Reading an interface: a minibinder on a GNAT-family acetyltransferase

The target is a GNAT-family acetyltransferase from unclassified Hyphomicrobiales, a family of enzymes that transfer acetyl groups from acetyl-CoA. The binder is a 64-residue minibinder. Every structure here is a model, and every change in binding is a computed forecast, not a laboratory result.

Target sequence: MGGKTRLRQDSPGAGQPAIRLRRARADDRSFVRSLYLVNARVHLSALGPVDEDALRARFERTYRQYQASIICLAAQRIGWLQVKEAKDQIHIGQLHLIPSHRNCGIGGRLIRAILVRAQESGRPVELNVIRGNPAIHLYQRLGFRLIGEDAEKLQMRWDARGKDGENPAGA

Starting design: MSEKYDPDEDARENGPIFPGIRRPGETLEEMRERRRKNGPPTWEELDELYDLAVERRRREEAAQ

This is the structural model for those sequences.
Amino acid sequence: MGGKTRLRQDSPGAGQPAIRLRRARADDRSFVRSLYLVNARVHLSALGPVDEDALRARFERTYRQYQASIICLAAQRIGWLQVKEAKDQIHIGQLHLIPSHRNCGIGGRLIRAILVRAQESGRPVELNVIRGNPAIHLYQRLGFRLIGEDAEKLQMRWDARGKDGENPAGA
Amino acid sequence: MSEKYDPDEDARENGPIFPGIRRPGETLEEMRERRRKNGPPTWEELDELYDLAVERRRREEAAQ
Repeated sequence: MGGKTRLRQDSPGAGQPAIRLRRARADDRSFVRSLYLVNARVHLSALGPVDEDALRARFERTYRQYQASIICLAAQRIGWLQVKEAKDQIHIGQLHLIPSHRNCGIGGRLIRAILVRAQESGRPVELNVIRGNPAIHLYQRLGFRLIGEDAEKLQMRWDARGKDGENPAGA
Repeated sequence: MSEKYDPDEDARENGPIFPGIRRPGETLEEMRERRRKNGPPTWEELDELYDLAVERRRREEAAQ
């Protein structure tokens, strides 16, 4: 459990590195794929043997560059995030951090930023998480609840609340 | 200081997650004006906004 200090994103004039997002580019694909394969293998291997070719094919089938952002600390790529925003919901498809930056609160802060955005637009947020992945505990603490499951994955949903009549959030 | 921060340009280049975050009750144009004046959000602002969202949910649950 990472319970550590919050990360600050200050003005660059201070010279302090800050976590920021940028859109994924074509030359990020090798980084993105490698991190996906490492992280997915860790969690899937707890469920049974891993077919590496099937895992690579799953990445190719599900990766959408235009939905992907690179998580950066200064010039260093430390992870990536794939989020699909639609009018009626937000889907968090992927969130991956390199090992040195896991459990530092970074993932939780990114999810919380998405939830603030979701709450203001009145949209639910959904995600899938591989069984046994400890991130499920973070999602539960943030108010996600289980809405479906299969042998490999749990489907979780966070509902925006508040219908007290004051929009813009009433949509 | 050659140019002001443009939240719409930031969202196009870097995604909407940070530049698209509004305060409770804020319209999109009000958020844009605030961003143009104050710059991109800080992590402290994002933590504050999350706390406000949590408090709003608590009030709405209590009102049932």

The starting design touches the target with helix 1, the loop after it, and helix 3. At the end of helix 1, the backbones of the binder's Ala11 and Arg12 hydrogen-bond to the target's Arg23. In the loop, the binder's Ile17 and Phe18 rest on the target's Leu21, while the backbones of Pro16 and Gly20 hydrogen-bond to its Arg117. Helix 3 lies along a target helix rich in arginine: the binder's Asp47 forms salt bridges with Arg109 and Arg112, and its Tyr50 covers Arg112, Leu115 and Val116. Further along, the binder's Arg57 and Glu60 reach the target loop at 159 to 162.

1. What if three polar contact residues change to close relatives: R22Y in the loop, with D47E and R57K in helix 3? Predicted affinity is lower, by a plain margin, and the working design stays as it is. The binder's Arg22 bonds to the backbone of the target's Glu120, Asp47 pairs with Arg109 and Arg112, and Arg57 packs on Trp158 and Arg161 while bonding to the backbone of Asp159. The candidate cannot be placed reliably, so its new contacts are unknown. Lysine keeps arginine's charge but not its broad, flat end, which may matter beside the target's Trp158.

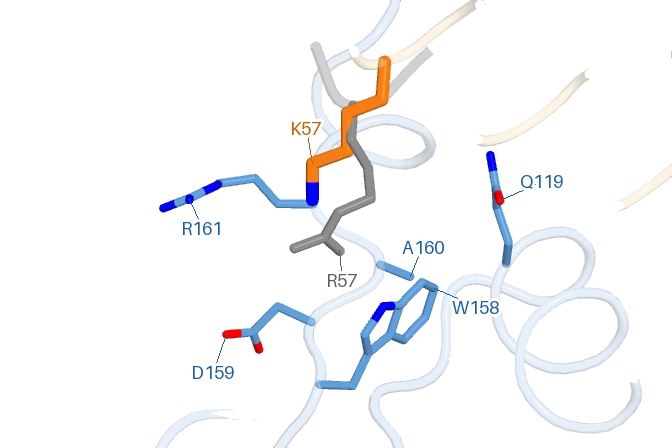
Close-up of R57K, with the old side chain in gray, the new one in orange, and target residues including Trp158, Asp159 and Arg161 in blue. The close-ups each come from a single predicted structure, whose polar contacts are dashed; the text counts only contacts that most of the models share.

2. Can helix 3 take four replacements at once, E44D, Y50F, A53P and E61Y? The set is predicted to be very damaging, and none of it is kept. Tyr50 is the main contact among the four, packing on the target's Arg112, Leu115 and Val116; Ala53 and Glu61 only graze Gln119 and Arg161, and Glu44 has no steady partner. The model gives no trustworthy placement for the candidate. Proline fits poorly inside a helix, so A53P may disturb the segment that carries these contacts.

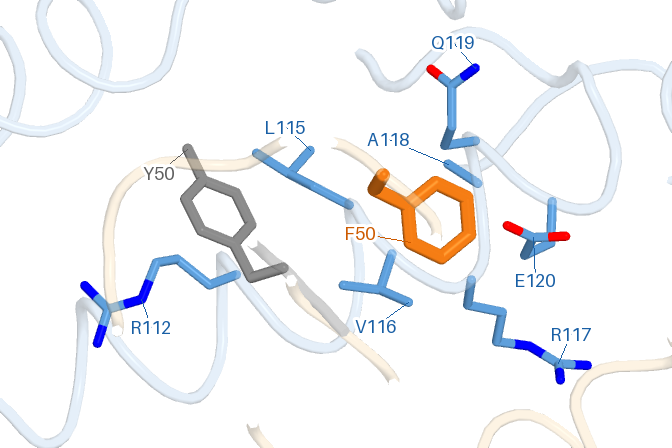
Close-up of Y50F, laid onto the earlier design's pose, with target residues including Arg112, Leu115 and Val116.

3. How does the working design respond to P16K and I17P in the loop, together with D47N in helix 3? Predicted binding is greatly reduced, so the working design is unchanged. Before the edits, the binder's Pro16 packs on the target's Arg117 and bonds to it through its backbone, Ile17 packs on Leu21 and Ile114, and Asp47 holds its two arginines. Where the new side chains go cannot be said with confidence. Lys16 would bring a positive charge towards the positive Arg117, a likely source of repulsion.

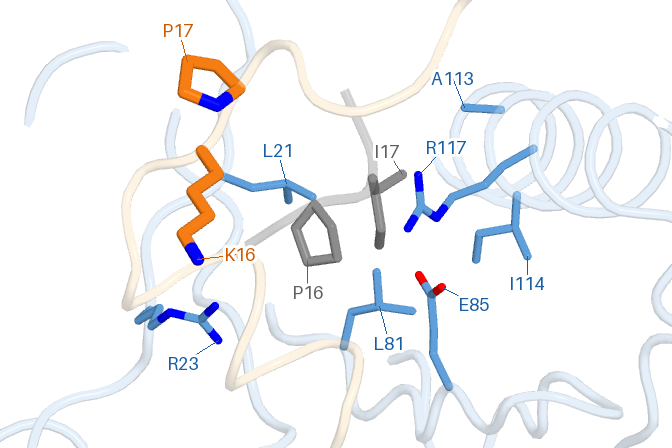
Close-up of I17P and P16K, laid onto the earlier design's pose, with target residues including Leu21, Ile114 and Arg117.

4. What do I21M and R22N in the loop do when joined by Y50K in helix 3? They are predicted to be strongly harmful as a group, and all three are dropped. The binder's Ile21 packs on the target's Ala113 and Val116, Arg22 bonds to the backbone of Glu120, and Tyr50 covers Arg112, Leu115 and Val116. The candidate's own contacts can't be read, as its pose is uncertain. Lys50 would swap an aromatic ring for a positive charge near the target's Arg112, which probably suits that surface badly.

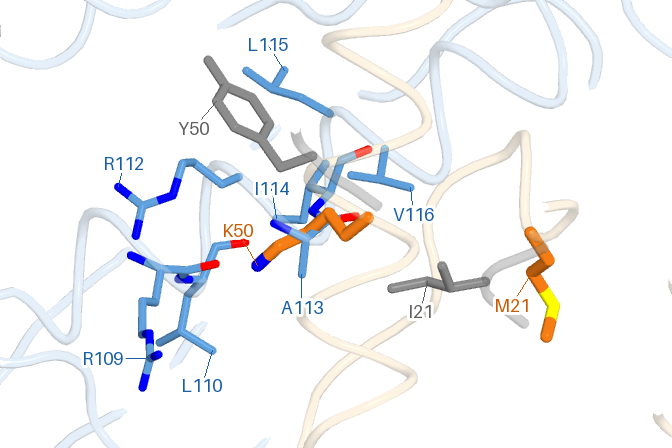
Close-up of I21M and Y50K, laid onto the earlier design's pose, with target residues including Arg112, Ala113, Leu115 and Val116.

5. Is there room for N14F at the end of helix 1, P16N in the loop and L49Y in helix 3? Predicted affinity is far lower, and the working design carries on without them. The binder's Asn14 packs on the target's Arg22, Pro16 meets Arg117, and Leu49 packs on Val116. No dependable arrangement emerges for the replacements. Two of them are much larger than what they replace, so crowding is a possible cause.

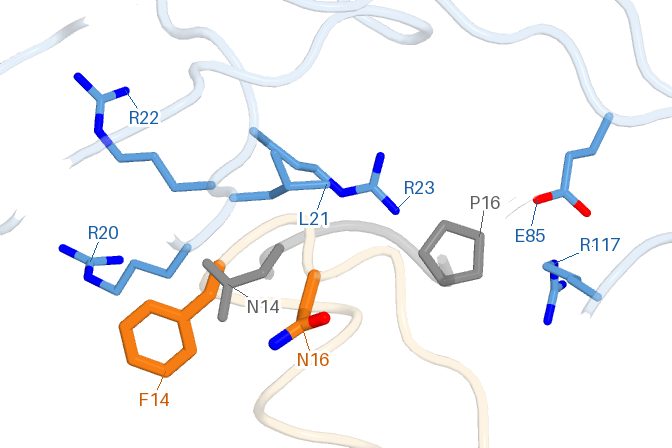
Close-up of N14F and P16N, laid onto the earlier design's pose, with target residues including Arg22, Arg23 and Arg117.

6. What follows from I17S in the loop plus E44S, D47W and R56Q in helix 3? The combination is predicted to be highly damaging and is set aside. The binder's Ile17 packs on the target's Leu21 and Ile114, Asp47 pairs with Arg109 and Arg112, and Arg56 pairs with Asp164; Glu44 touches nothing steadily. The model is unsure how the candidate sits. D47W and R56Q both remove a charge that has an opposite partner on the target, which likely costs binding.

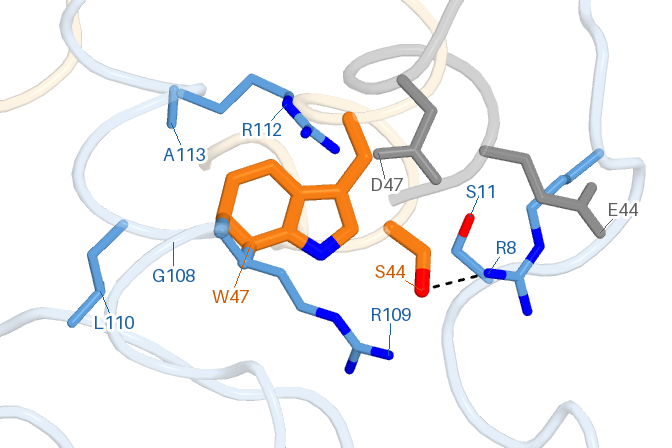
Close-up of D47W and E44S, with target residues including Arg109, Arg112 and Ala113.

7. What does R22K, a single replacement in the loop, do by itself? It is predicted to be helpful, and Lys22 enters the working design. The binder's Arg22 had bonded to the backbone of the target's Glu120, whereas Lys22 only brushes that residue. A contact is weakened, yet the prediction improves; the listed contacts do not explain why.

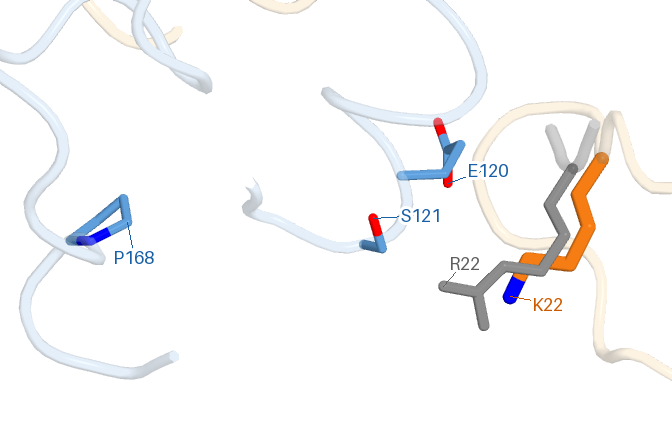
Close-up of R22K, with target residues Glu120, Ser121 and Pro168.

8. Does the new working design accept R12E in helix 1, K22F in the loop and Q64H at the chain's end? Predicted binding is far weaker, so Lys22 remains. The binder's Arg12 uses its backbone to bond to the target's Arg23, Lys22 has only its light touch on Glu120, and Gln64 has no steady contact. The candidate's pose is too uncertain to show what becomes of these, and the old contacts don't reveal which replacement is at fault.

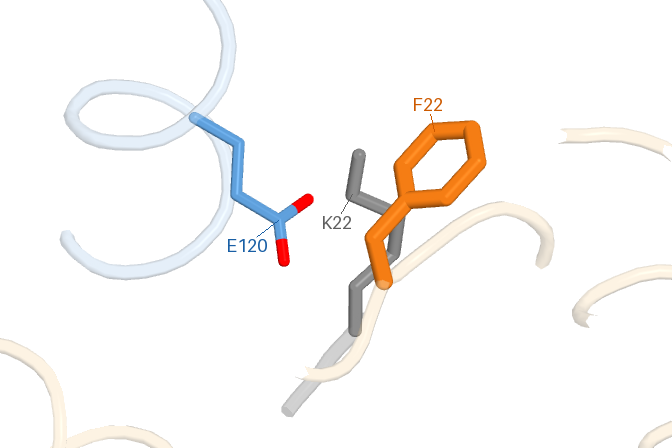
Close-up of K22F, with target residue Glu120.

9. What happens when three neighbors in the loop change together, P16D, F18L and P19V? The trio is predicted to be advantageous, and all three are carried forward. Asp16 keeps the backbone bond to the target's Arg117 and adds a salt bridge to it, though it also sits near the like-charged Glu85. Leu18 still packs on Leu21 but loses Phe18's contacts with Leu110 and Ala113, and position 19 has no steady contact either way. The new charge pair at Arg117 may drive the gain, but the three were not separated.

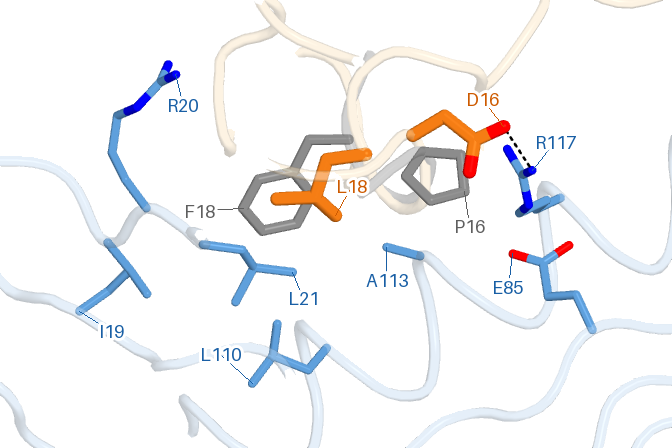
Close-up of F18L and P16D, with target residues including Leu21, Glu85, Leu110 and Arg117.

10. What is the effect of G20L and K22F in the loop, Y50W in helix 3 and Q64H at the end? Predicted affinity is higher, and all four join the working design. The binder shifts in its pose. Leu20 bonds through its backbone to the target's Arg117, Phe22 packs on Glu120, and Trp50 keeps Tyr50's contacts while adding Leu142 and Trp158; His64 touches nothing steadily. Elsewhere, the binder's Pro24 gains Glu120 and Leu46 gains Ala113, while Ile21 leaves Ala113 and Val116, Asp16 loses its backbone bond, and Arg57 now lies near the like-charged Arg161. Tryptophan's larger aromatic surface plausibly helps, though the credit is shared. K22F and Q64H also appeared beside R12E in a failing set, on an earlier background.

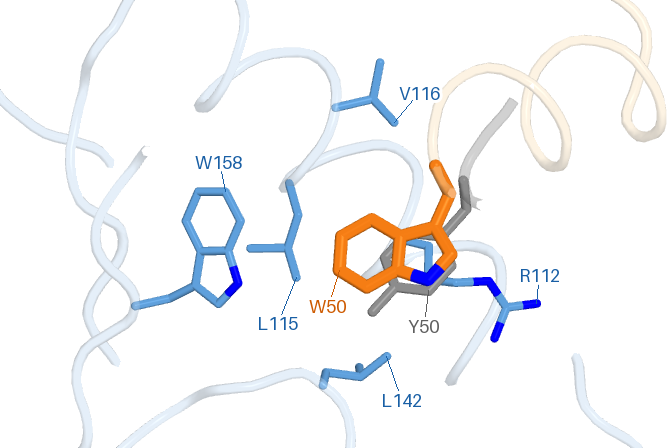
Close-up of Y50W, with target residues Arg112, Leu115, Val116, Leu142 and Trp158.

11. Can the region around the loop be rebuilt with R12D, G15Q, D16W and F22M? This is predicted to be severely harmful, and the working design holds. Asp12 keeps the backbone bond to the target's Arg23, and Gln15 even gains packing on Leu21 and a bond to its backbone. Trp16, however, packs on Arg23 and Arg117 in place of Asp16's salt bridge, and Met22 barely reaches Glu120. Losing the charge pair with Arg117 may outweigh the gains.

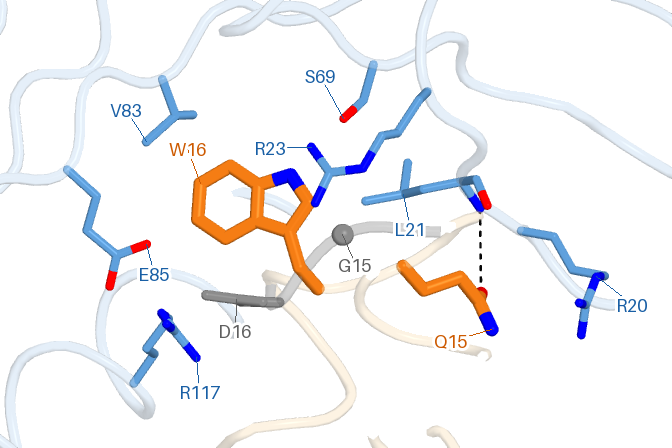
Close-up of D16W and G15Q, with target residues including Leu21, Arg23, Glu85 and Arg117.

12. What if the loop's far half takes F22H, R23L and E26Q? Predicted binding is much reduced, and Phe22, Arg23 and Glu26 all stay. His22 still packs on the target's Glu120, Leu23 grazes it as the binder's Arg23 did, and Gln26 loses a faint touch on Pro168. The pose shifts: the binder's Asp10 gains a salt bridge with the target's Arg20, Glu13 a backbone bond to Arg23, and Ile21 packing on Ala113, but Leu46 leaves Ala113, and Arg57 and Glu60 stop packing on Arg161. R23L also removes a positive charge close to Glu120, which may contribute.

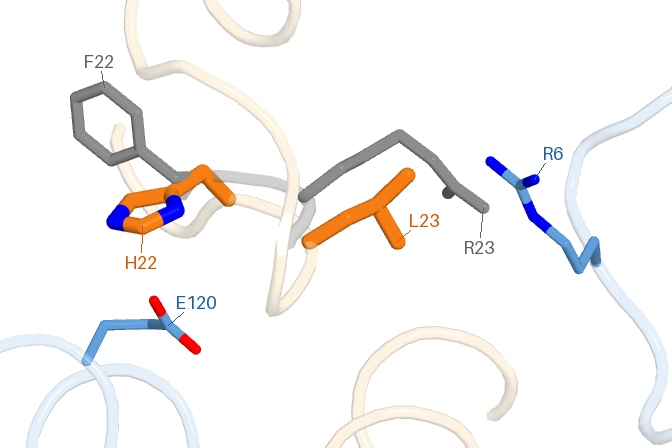
Close-up of F22H and R23L, the old binder laid onto the new pose, with target residues Arg6 and Glu120.

13. How do E13R in helix 1 and L46F and R57K in helix 3 fare as a set? They are predicted to be very harmful, and the working design keeps its own residues. Phe46 still packs on the target's Ala113, but Lys57 merely grazes Asp159, losing the bond to its backbone and the packing on Arg161. The binder's Asp10 gains a salt bridge with the target's Arg20, while Ala53 loses Gln119. Arg13 lightly touches the target's Arg22 and Arg23, where like charges probably repel.

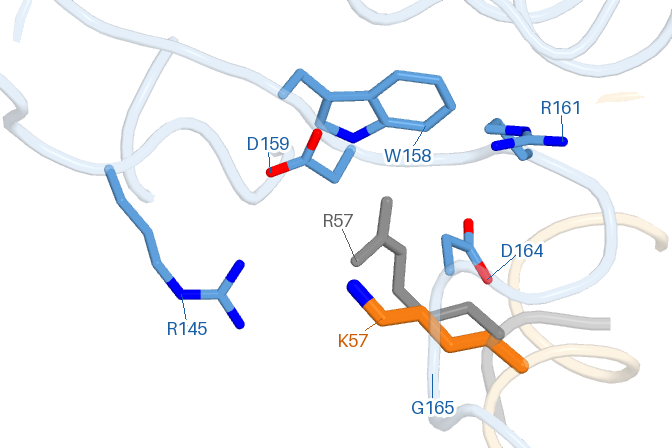
Close-up of R57K, with target residues including Trp158, Asp159 and Arg161.

14. Does E44I matter, given that it is a lone replacement in helix 3? Predicted affinity falls a long way, and Glu44 is retained. Neither Glu44 nor Ile44 has a steady contact with the target. The binder's Asp16 regains a backbone bond to the target's Arg117, and Leu46 loses its packing on Ala113. Those small changes do not account for so large a drop.

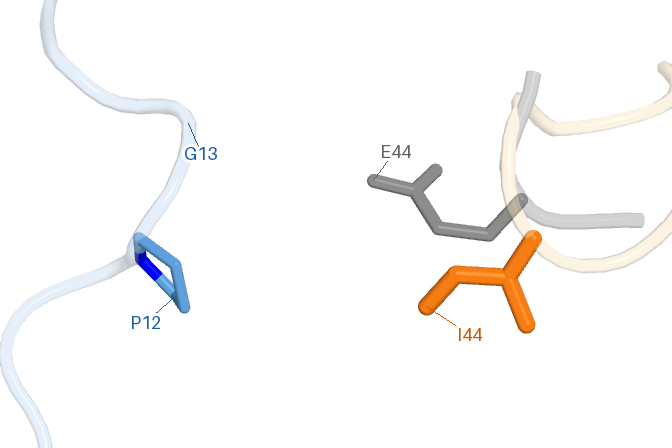
Close-up of E44I, with target residues Pro12 and Gly13.

15. What do three replacements along helix 3, E44D, W50F and R56Q, do together? The group is predicted to be deeply damaging, so Trp50 stays. Phe50 keeps the target's Arg112, Leu115, Val116 and Leu142 but loses Trp158. Gln56 only grazes Gln119 and gives up Arg161, and Asp44 touches nothing steadily. In a shifted pose, the binder's Asp10 pairs with the target's Arg20 and Ile21 trades Arg117 for Ala113 and Val116, while Pro24 leaves Glu120 and Leu46 leaves Ala113. Phenylalanine's smaller ring may cover this patch less fully.

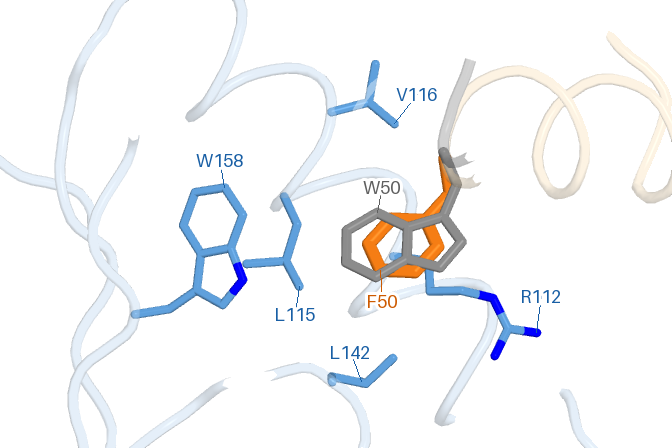
Close-up of W50F, with target residues Arg112, Leu115, Val116, Leu142 and Trp158.

16. What comes of pairing D16W and G25N in the loop with R57K in helix 3? Predicted binding is far poorer, and the working design is untouched. Trp16 packs on the target's Arg23 and hydrogen-bonds to Glu85, but the salt bridge with Arg117 is gone. Asn25 makes only faint contacts, with Glu120 and Gly170. Lys57 keeps the bond to the backbone of Asp159 and packs on Trp158, but no longer on Arg161. The pose shifts, bringing the binder's Ile21 onto Val116 and taking Leu46 off Ala113 and Glu60 off Arg161. An uncharged side chain at 16 cannot replace aspartate's pairing with Arg117, a likely part of the loss.

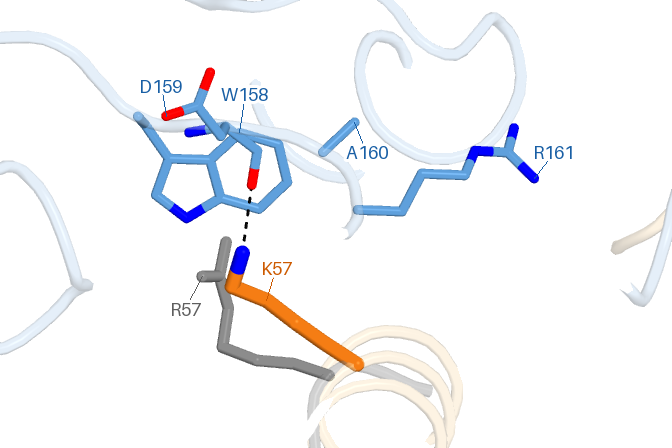
Close-up of R57K, the old binder laid onto the new pose, with target residues Trp158, Asp159, Ala160 and Arg161.

17. Will the binder tolerate F22V and G25R in the loop alongside W43E and A53Y in helix 3? The four are predicted to be extremely harmful, and none is adopted. The binder's Trp43 packs on the target's Ile19, Arg109 and Leu110, Phe22 on Glu120 and Ala53 on Gln119, while Gly25 grazes Glu120 and Pro168. The candidate's placement isn't reliable enough to show new contacts. A charged glutamate is a poor match for greasy Ile19 and Leu110, so W43E is a reasonable suspect.

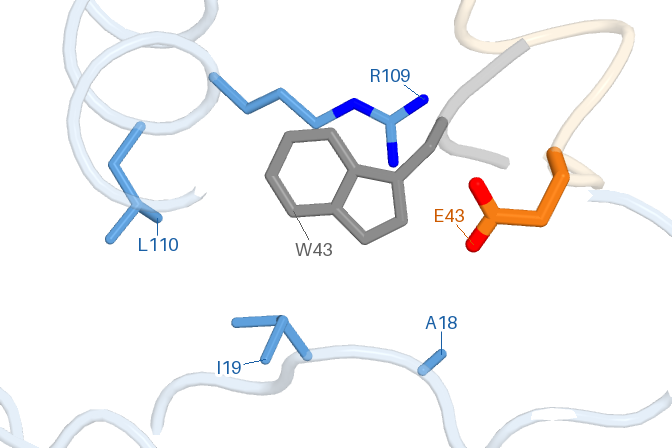
Close-up of W43E, laid onto the earlier design's pose, with target residues Ala18, Ile19, Arg109 and Leu110.

18. What changes with R12K in helix 1 and E44R and L46Q in helix 3? Predicted affinity is drastically lower, and the working design survives intact. Lys12 keeps the backbone bond to the target's Arg23, Arg44 finds no steady contact, and Gln46 still packs on Ala113. The losses lie elsewhere in a shifted pose: the binder's Ile21 leaves Arg117, Phe22 leaves Glu120 and Ala53 leaves Gln119. Contacts at the edited positions hardly change, so they don't show what sets this off.

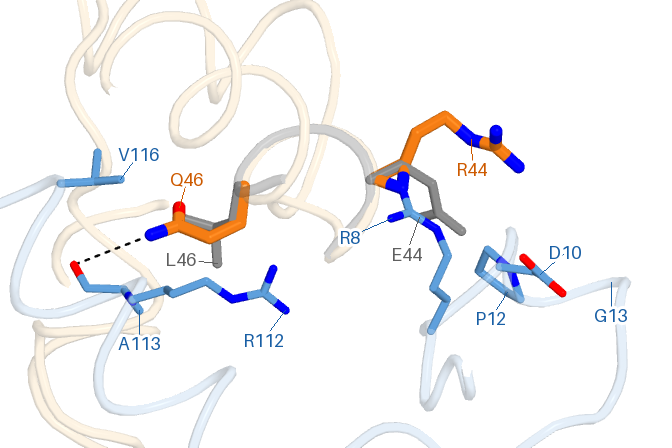
Close-up of L46Q and E44R, with target residues including Arg112, Ala113 and Val116.

19. Do L18A, I21L and P24R in the loop combine well with E60D in helix 3? They are predicted to be heavily damaging, and the working design stays put. The binder's Leu18 packs on the target's Leu21 and Leu110, Ile21 on Arg117, Pro24 on Glu120, and Glu60 packs on Arg161 while bonding to the backbone of Gly162. No secure pose is found for the candidate. Alanine is much smaller than leucine, so Ala18 probably leaves the target's two leucines less well covered.

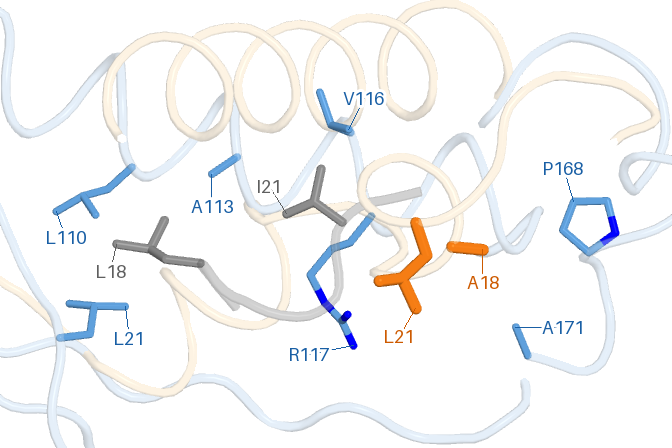
Close-up of I21L and L18A, laid onto the earlier design's pose, with target residues including Leu21, Leu110, Ala113 and Arg117.

The best design overall is the working design as it stood after G20L, K22F, Y50W and Q64H. It differs from the start by P16D, F18L, P19V, G20L, R22F, Y50W and Q64H, and its predicted affinity is far higher than the starting design's, with a confidently modelled interface.

Best design: MSEKYDPDEDARENGDILVLIFRPGETLEEMRERRRKNGPPTWEELDELWDLAVERRRREEAAH

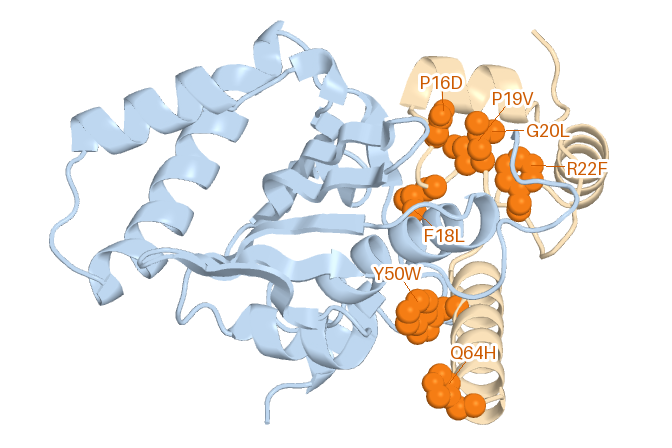
The whole final complex, with the target in pale blue, the binder in pale orange, and the side chains that differ from the start as orange spheres.

What does this target want from a binder? The predictions favor a long helix laid against the target's 109 to 120 helix, with a loop reaching its Leu21 and Arg117. Only R22K and E44I were tried alone, so most lessons below rest on grouped edits and remain tentative.

On the binder's helix 3, position 50 wants a large aromatic: tryptophan is in the best design, while phenylalanine and lysine appear only in losing sets. Trp43 supplies similar bulk over Ile19, Arg109 and Leu110. Position 47 favors aspartate facing the target's arginines; glutamate, asparagine and tryptophan all sit in losing groups. Arg57 is best left alone, since lysine there is in a losing set each time. Glu44 also deserves caution, because its replacements all fare badly, even isoleucine by itself, for reasons the contacts do not show.

In the loop, position 16 favors a negative charge for Arg117, and lysine, asparagine and tryptophan all fall in losing sets. Positions 17 and 18 want greasy side chains of good size against Leu21. Position 22 is less clear-cut: lysine helps alone, and phenylalanine serves in the best design, yet it also appears in a losing set. At the end of helix 1, the contacts with Arg23 run through the binder's backbone, but every set that changes Arg12 loses.

Above all, avoid adding positive charge near the target's arginines, trimming the large side chains that cover its greasy patches, and assuming that a residue without contacts is free to change.